# Designing a minibinder for a single-stranded DNA-binding protein

The target, single-stranded DNA-binding protein from Prevotella intermedia: MLNAEIIGNLGCDAETRVNNGEKFYTFRVASSYKYVNKKTGEIVTETTWVSIVSRFLSEGILQYLKKGTKVFIRGRLEVKPYYGKDGKEHIGVNITANEVELCGGKSEDQNTETTESTNTNNNKIEDSDEPF

The starting binder, 90 residues long: PEELSVLMNQEDGEVFRVRDADGEVREFRGQDALNAYLREEYGVSVQVYPGEDGYEAYAFVGDDVSPLNAVLDPDDPRYLSFSVPASRLR

Predicted complex (target, then binder):
């Protein structure tokens, strides 16, 4: 079993798809890691795009899965090649989700990604998904 | 362990092929026709969609959904091959 957990932002609205008359949902999540280049002082951002597929989403969650929404995803991880529009093979990172949670509808003081930060609401405000 | 190969024409996304274990190739137009065959013969459905960076494909066995590899068919570069492992054909 290979599982992963991520926090990130949707790159587009979630799509509702149909298989044999039953719905399933797909979207992509950008999970970013930021750090400071010690030599230049510049902030460096590294982004991993993760493709999400889920069979089961409540209407209460689905209605909020719009471009930019911050989510927590947990599920089965599969790393597979795909053929991009540039005609080249790329590494595809995929999660078949068994858990999808909204992060942006709650205060950071409510146990979202506030991690080891204090309860100040401006902790790492510029990009709240920044890892350390 | 044999894999089921589902092929999609990149220039006409309604044209699909299935290569079975004997090497026989069947052609279908539309995902409904493809999946009627796949469900009857293999108990699986395959859904292919254009995505932002290329085609995305998923295999279904009952309620279990899995993403599929997309690989250029070495025999005909107009086609993408999506392989469903034999372990998922139950």
């Amino acid at each position: 079993m290979l599982n992963a957990e991520i926090i990130g932002n949707l790159g587009c609205d979630a799509e509702t798809r149909v298989n044999n008359g039953e719905k399933f949902y797909t979207f992509r999540v950008a999970s970013s890691y930021k750090y400071v280049n010690k030599k230049t002082g510049e902030i460096v951002t590294e982004t991993t795009w993760v493709s999400i597929v889920s069979r089961f989403l409540s209407e209460g969650i689905l209605q909020y899965l719009k471009k930019g929404t911050k989510v927590f995803i947990r599920g089965r991880l599969e790393v597979k090649p795909y053929y991009g529009k540039d005609g080249k093979e790329h590494i595809g990172v995929n999660i078949t989700a068994n858990e999808v949670e909204l992060c942006g509808g709650k205060s950071e003081d409510q146990n979202t990604e506030t991690t080891e930060s204090t309860n100040t609401n401006n902790n790492k405000i510029e990009d709240s998904d920044e890892p350390f | 362990p044999e894999e089921l190969s589902v092929l999609m024409n990149q220039e006409d996304g309604e044209v699909f092929r299935v290569r079975d274990a004997d090497g026989e190739v069947r052609e279908f137009r539309g995902q409904d026709a493809l999946n009627a065959y796949l469900r009857e013969e293999y108990g699986v459905s395959v859904q292919v969609y254009p995505g932002e960076d290329g085609y995305e494909a998923y295999a279904f066995v009952g309620d279990d959904v899995s993403p599929l590899n997309a690989v250029l068919d070495p025999d005909d570069p107009r086609y993408l091959s999506f392989s469903v492992p034999a372990s998922r054909l139950r």

The site lies mostly on the target's strands, where F24, V53, Y82 and Y83 offer nonpolar surface among charged residues such as R17, R55, R76 and E78. All structures and outcomes here are computed, and none has been checked by experiment.

Every substitution is in the binder. Each candidate is built on and compared with the running best, initially the starting sequence.

## D63T and L80T

Binder D63 forms a salt bridge with target R55 and lies near E22 and F56, while binder L80 rests on target Y83. What do two threonines do?

Predicted binding is essentially unchanged, and neither is kept. T63 retains a backbone hydrogen bond to target R55, and T80 has no steady partner. Relief from repulsion by target E22 may offset the lost bridge.

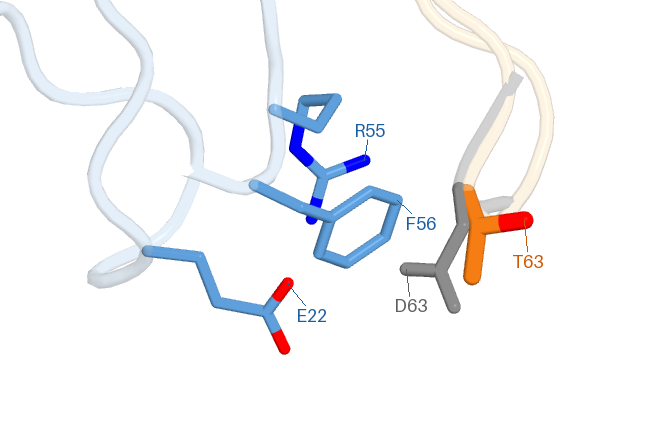
D63T beside target E22, R55 and F56, with the old side chain gray, the new one orange and the target's residues blue. Dashes in these pictures mark polar contacts in a single prediction; the text counts only contacts that most of the models share.

## Q47E, D63N and P67M

Binder Q47 hydrogen-bonds to target N19, D63 pairs with target R55, and P67 touches target E78 and N94. How does this trio fare?

Predicted affinity holds about level, so the running best stays. E47 still bonds to target N19, N63 gives up the salt bridge, and M67 meets target S51 and N94. Gains and losses may cancel.

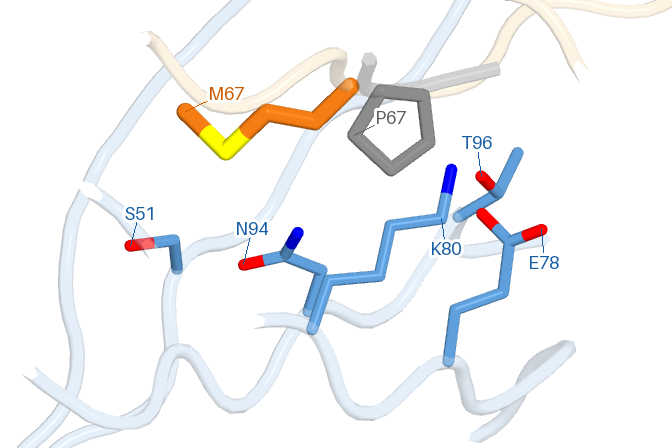
P67M with target S51, E78, K80, N94 and T96.

## P50D, G54Y and Y58F

Binder P50 and G54 only graze the target, whereas Y58 lies on target F24, T26 and V53. What follows from changing all three?

The modelled interaction gets stronger, and this becomes the running best. D50 forms a salt bridge with target K85, while Y54 hydrogen-bonds to target R28 and leans on Y82. F58 keeps the tyrosine's contacts without a hydroxyl. The added contacts plausibly help, but no single substitution can take the credit.

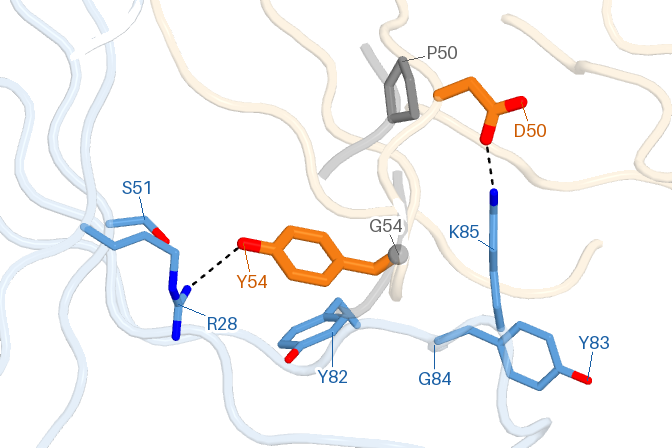
G54Y and P50D among target R28, S51, Y82, Y83, G84 and K85.

## E52I, F60W and L72V

Binder E52 brushes target K85, F60 covers target N19 and F24, and L72 touches target Y83. How does the interface take these hydrophobic replacements?

Predicted affinity falls sharply, and the candidate is dropped. The same contacts persist, and W60 even reaches target R55, so they do not explain the loss.

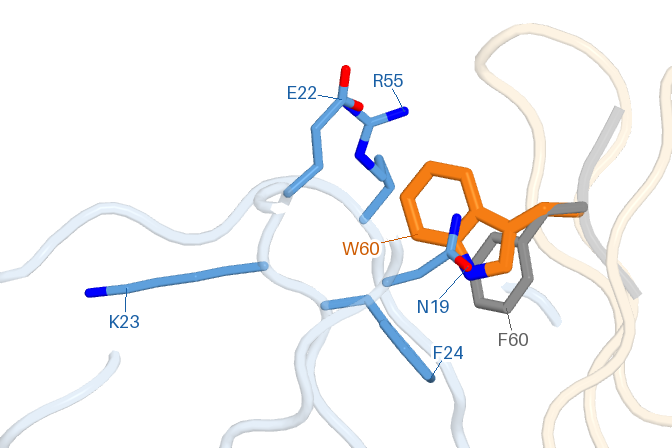
F60W near target N19, E22, K23, F24 and R55.

## Q10D, F58Q and V65L

Binder Q10 skims target Y83, F58 lies on target F24, T26 and V53, and V65 nestles against target V53 and R55. What is the combined effect?

Predicted binding is greatly reduced, and the set is discarded. No reliable bound arrangement emerges. A polar glutamine may suit the patch around target V53 poorly, and leucine may fit differently from valine, but their effects cannot be separated.

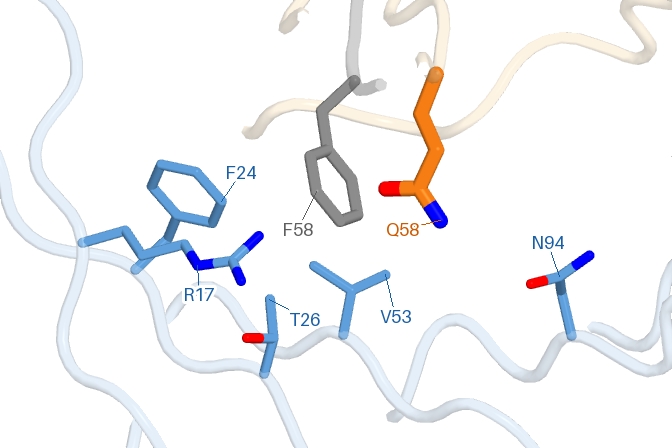
F58Q laid onto the earlier design's pose, with target R17, F24, T26, V53 and N94.

## A70F

Binder A70, in a loop, shares a backbone hydrogen bond with target Y83. What does an aromatic ring do here?

Predicted affinity is lower, so alanine stays. F70 keeps the backbone bond but adds no packing, and neighboring N69 loses its hydrogen bond to target N94. The ring may disturb the loop.

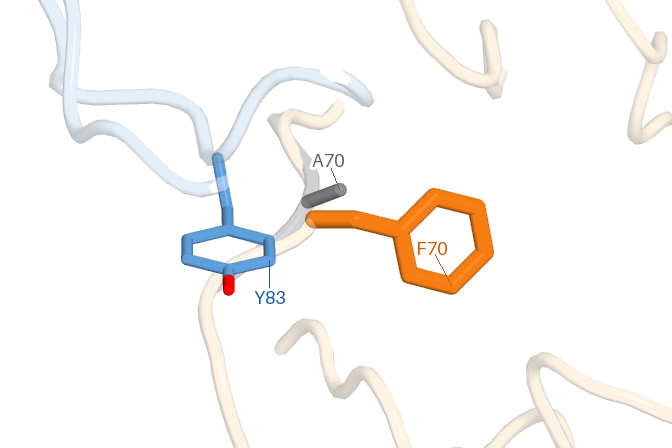
A70F next to target Y83.

## E56D and A70S

Binder E56 forms a salt bridge with target R17, and A70 pairs with the backbone of target Y83. Do such modest changes matter?

The modelled interaction gets weaker, and neither is retained. The shorter D56 hardly reaches target R17. S70 adds hydrogen bonds, but N69 loses its bonds to the backbone of target K80 and P81. Either loss could be responsible.

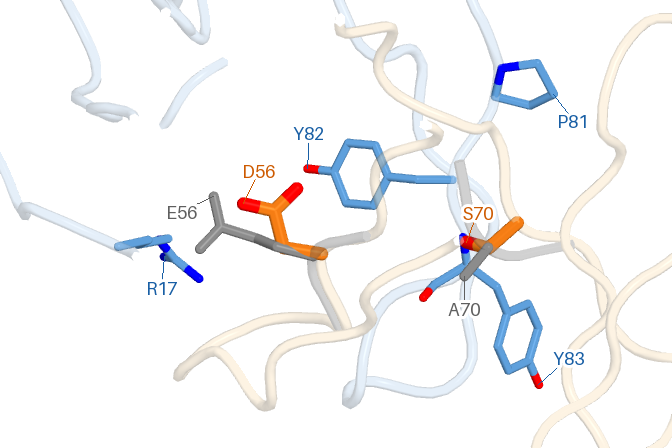
A70S and E56D with target R17, P81, Y82 and Y83.

## V71I and R88V

Binder V71 lightly touches target P81 and Y83, and R88 sits near the like charge of target R76. What happens with isoleucine and valine?

Predicted affinity hardly moves, leaving the running best in place. I71 remains marginal and V88 has no lasting contact, suggesting that both positions are peripheral.

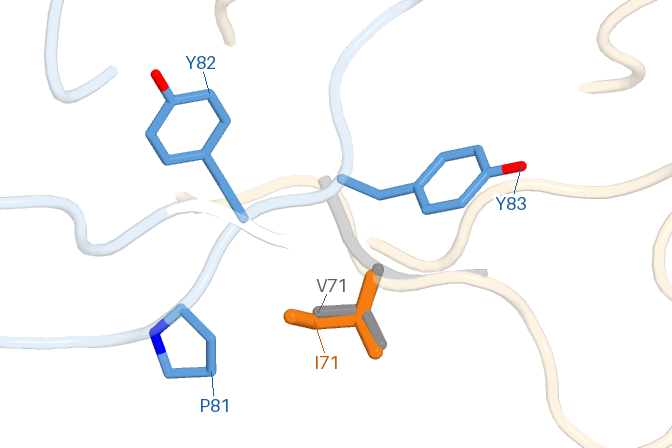
V71I beside target P81, Y82 and Y83.

## V65A

Binder V65 sits in a strand, against target V53 and R55. What does trimming it do?

This substitution is predicted to diminish binding severely, so valine stays. A65 still touches target R55 but no longer reaches V53. With nothing else substituted, that hydrophobic contact looks central.

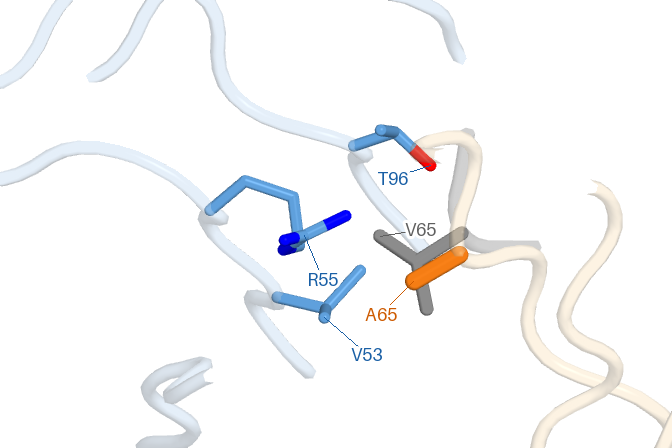
V65A with target V53, R55 and T96.

## V65I

Isoleucine adds one carbon to the valine that meets target V53 and R55. How does it compare?

Predicted binding is about unchanged, and valine is retained. I65 preserves the contact with target V53 and trades R55 for F24. Both side chains branch at the beta carbon, a shape that favors strands and may suit this spot.

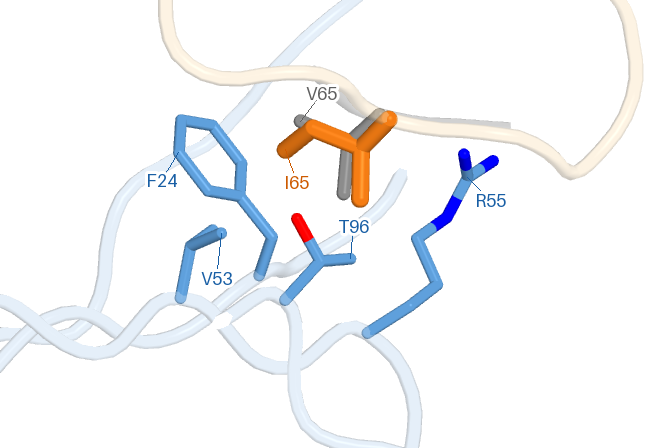
V65I among target F24, V53, R55 and T96.

## N69L

Binder N69 hydrogen-bonds to target N94 and the backbone of K80 and P81, and also contacts P81 and Y82. What does a similarly sized nonpolar residue do?

Predicted affinity falls, so asparagine stays. L69 rests on target K80 and Y82, but its side chain cannot form hydrogen bonds. The target's polar groups here probably need the amide as a partner.

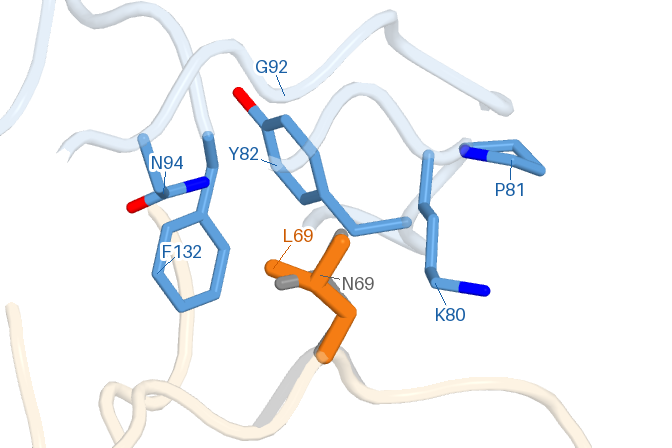
N69L with target K80, P81, Y82, G92, N94 and F132.

## Y49E, V65Y and R88E

Binder Y49 lies against target R17 and F24, V65 against target V53 and R55, and R88 near target R76. What comes of two acids and a tyrosine?

The modelled interaction gets much weaker, and all three are set aside. The binder has no dependable placement. Losing the ring at 49 or crowding position 65 might outweigh any attraction to the target's arginines.

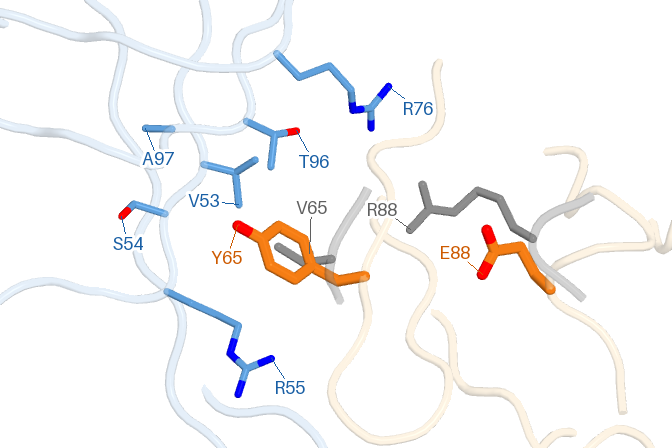
V65Y and R88E with target V53, S54, R55, R76, T96 and A97.

## D50K, Y54M and L80A

Binder D50 pairs with target K85, Y54 engages target R28 and Y82, and L80 touches target Y83. How does this candidate fare?

Predicted affinity is far lower, and the running best stands. K50 and A80 find no stable partners, while M54 shifts to target Y83. Placing lysine near target K85 and losing the bond to R28 are plausible causes.

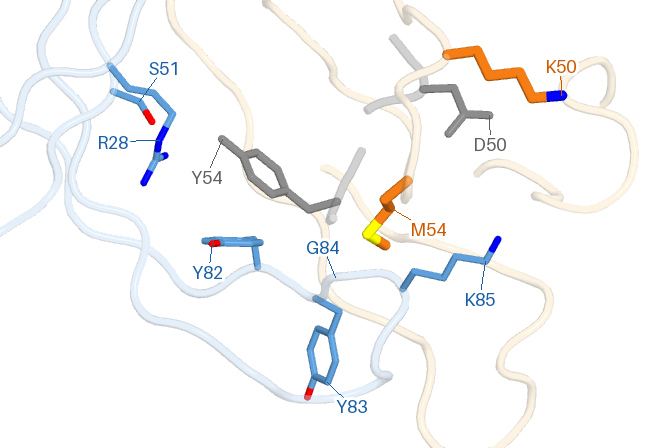
Y54M and D50K among target R28, S51, Y82, Y83, G84 and K85.

## P67I

Binder P67, in a strand, now touches only target N94. What does isoleucine do there?

Predicted binding is improved, making this the running best. I67 spreads across target S51, I52, V53 and N94. Nearby, binder D64 gains a salt bridge with target R76, and V65 a backbone hydrogen bond to target T96. Isoleucine probably fills the space better and makes a more regular strand than proline.

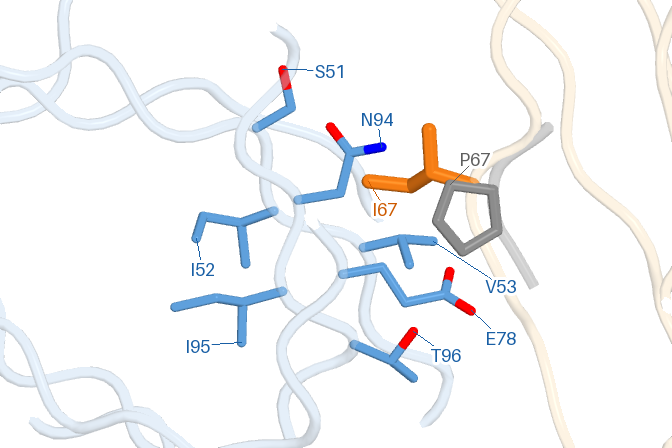
P67I against target S51, I52, V53, E78, N94, I95 and T96.

## S45T, Y54E and V65W

Binder S45 hydrogen-bonds to target N19, Y54 leans on target Y82, and V65 contacts target V53 and R55. What do these replacements bring?

Predicted affinity drops steeply, and none is kept. T45 loses the hydrogen bond, while E54 still touches target Y82. W65 meets target F24 and R55 but loses V53 and the backbone bond to T96. That echoes V65A, though tryptophan is not tested alone.

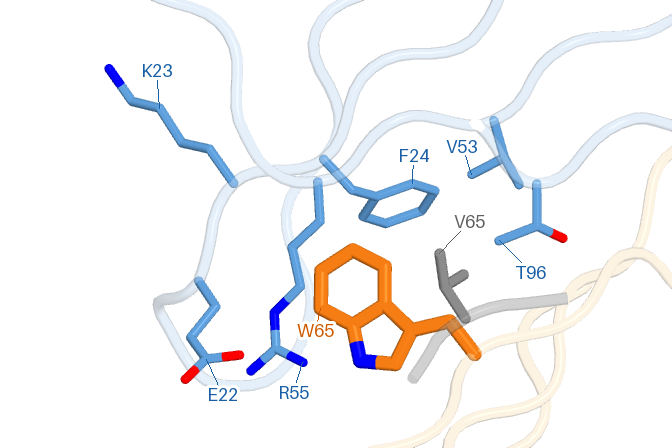
V65W with target E22, K23, F24, V53, R55 and T96.

## D53E and S66R

Binder D53 shares a backbone hydrogen bond with target K85, and S66 grazes target R76 and T96. What do longer, charged side chains do?

The modelled interaction stays much the same, so neither is adopted. E53 keeps the backbone bond. R66 forms a salt bridge with target E78 but approaches R76, so attraction and repulsion may balance.

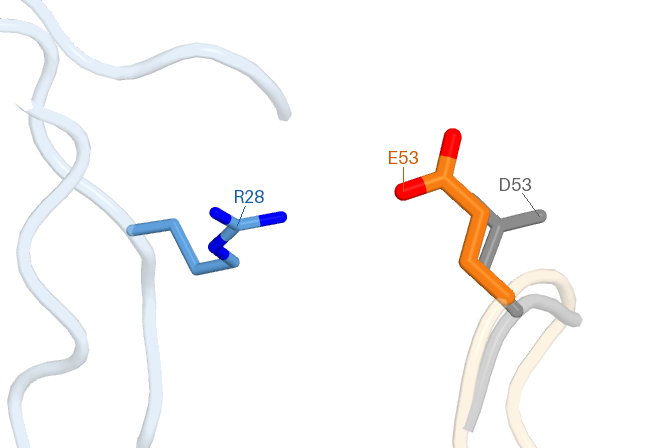
D53E with target R28.

## S45K, E56Q and F58G

Binder S45 bonds to target N19, E56 pairs with target R17, and F58 covers target F24, T26 and V53. How does the complex respond?

The set is predicted to diminish binding greatly and is left behind. K45 pairs with target E22, and Q56 trades its salt bridge for a hydrogen bond to target N94. G58 has no steady contact. The missing ring is a likely contributor, though not an isolated one.

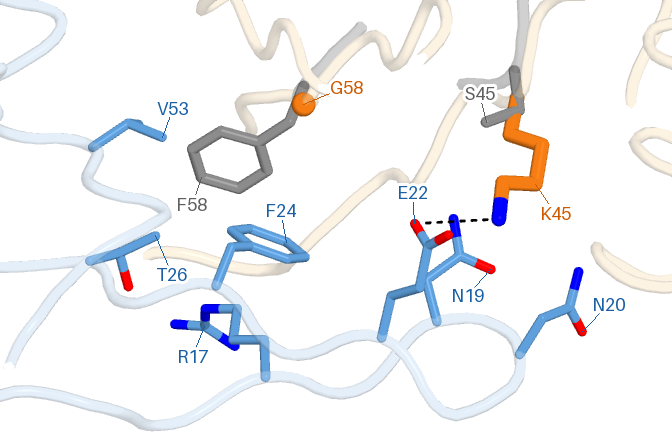
F58G and S45K with target R17, N19, N20, E22, F24, T26 and V53.

## Q47E and S66R

Binder Q47 hydrogen-bonds to target N19, while S66 only brushes target R76 and T96. What do these substitutions do together?

Predicted affinity rises, and both are carried forward. E47 keeps the bond to target N19 and also touches F24. R66 pairs with target E78, now near K80 instead of R76. Each appeared in an earlier candidate that made no difference, so the gain may depend on their context.

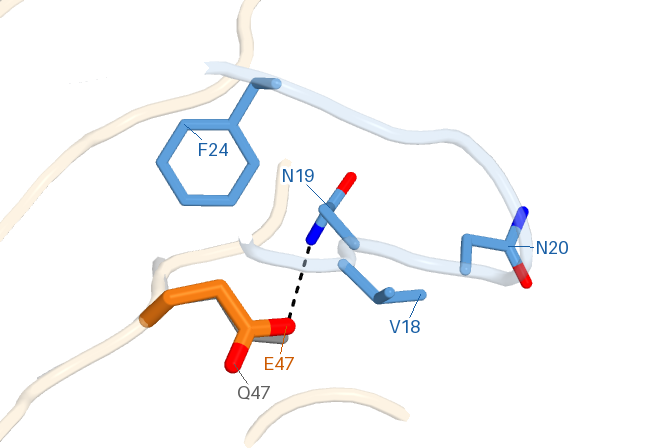
Q47E beside target V18, N19, N20 and F24.

## The resulting design

The best design overall carries Q47E, P50D, G54Y, Y58F, S66R and P67I. Its interface is confidently modelled, and its predicted affinity is far higher than the starting binder's.

Its sequence: PEELSVLMNQEDGEVFRVRDADGEVREFRGQDALNAYLREEYGVSVEVYDGEDYYEAFAFVGDDVRILNAVLDPDDPRYLSFSVPASRLR

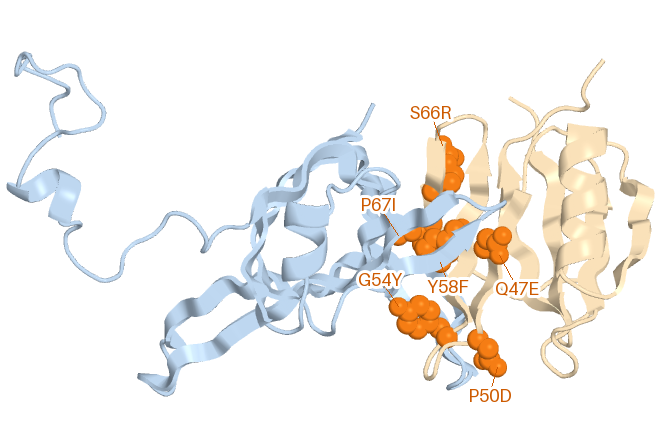
The final complex, with the target pale blue, the binder pale orange and the side chains that differ from the start as orange spheres.

## What this target wants

The predictions favor hydrophobic cover over target F24 and V53. The clearest evidence is for valine or isoleucine at binder position 65 and isoleucine at 67. Aromatic rings at 49, 58 and 60 complete the patch, though their support comes from contacts and combined substitutions.

Around this core, the predictions favor asparagine at binder position 69, bonding to the target's backbone, and alanine at 70. The best design also pairs binder D50, E56, D64 and R66 with target K85, R17, R76 and E78, respectively, and sets binder Y54 against target R28 and Y82. Binder positions 63, 71 and 88 appear more forgiving.

The predictions argue against alanine at binder position 65, leucine at 69 and phenylalanine at 70. With less certainty, they also discourage bulky rings at 65, a positive charge at 50, a shorter acid at 56, and removing the ring at 49, 54 or 58.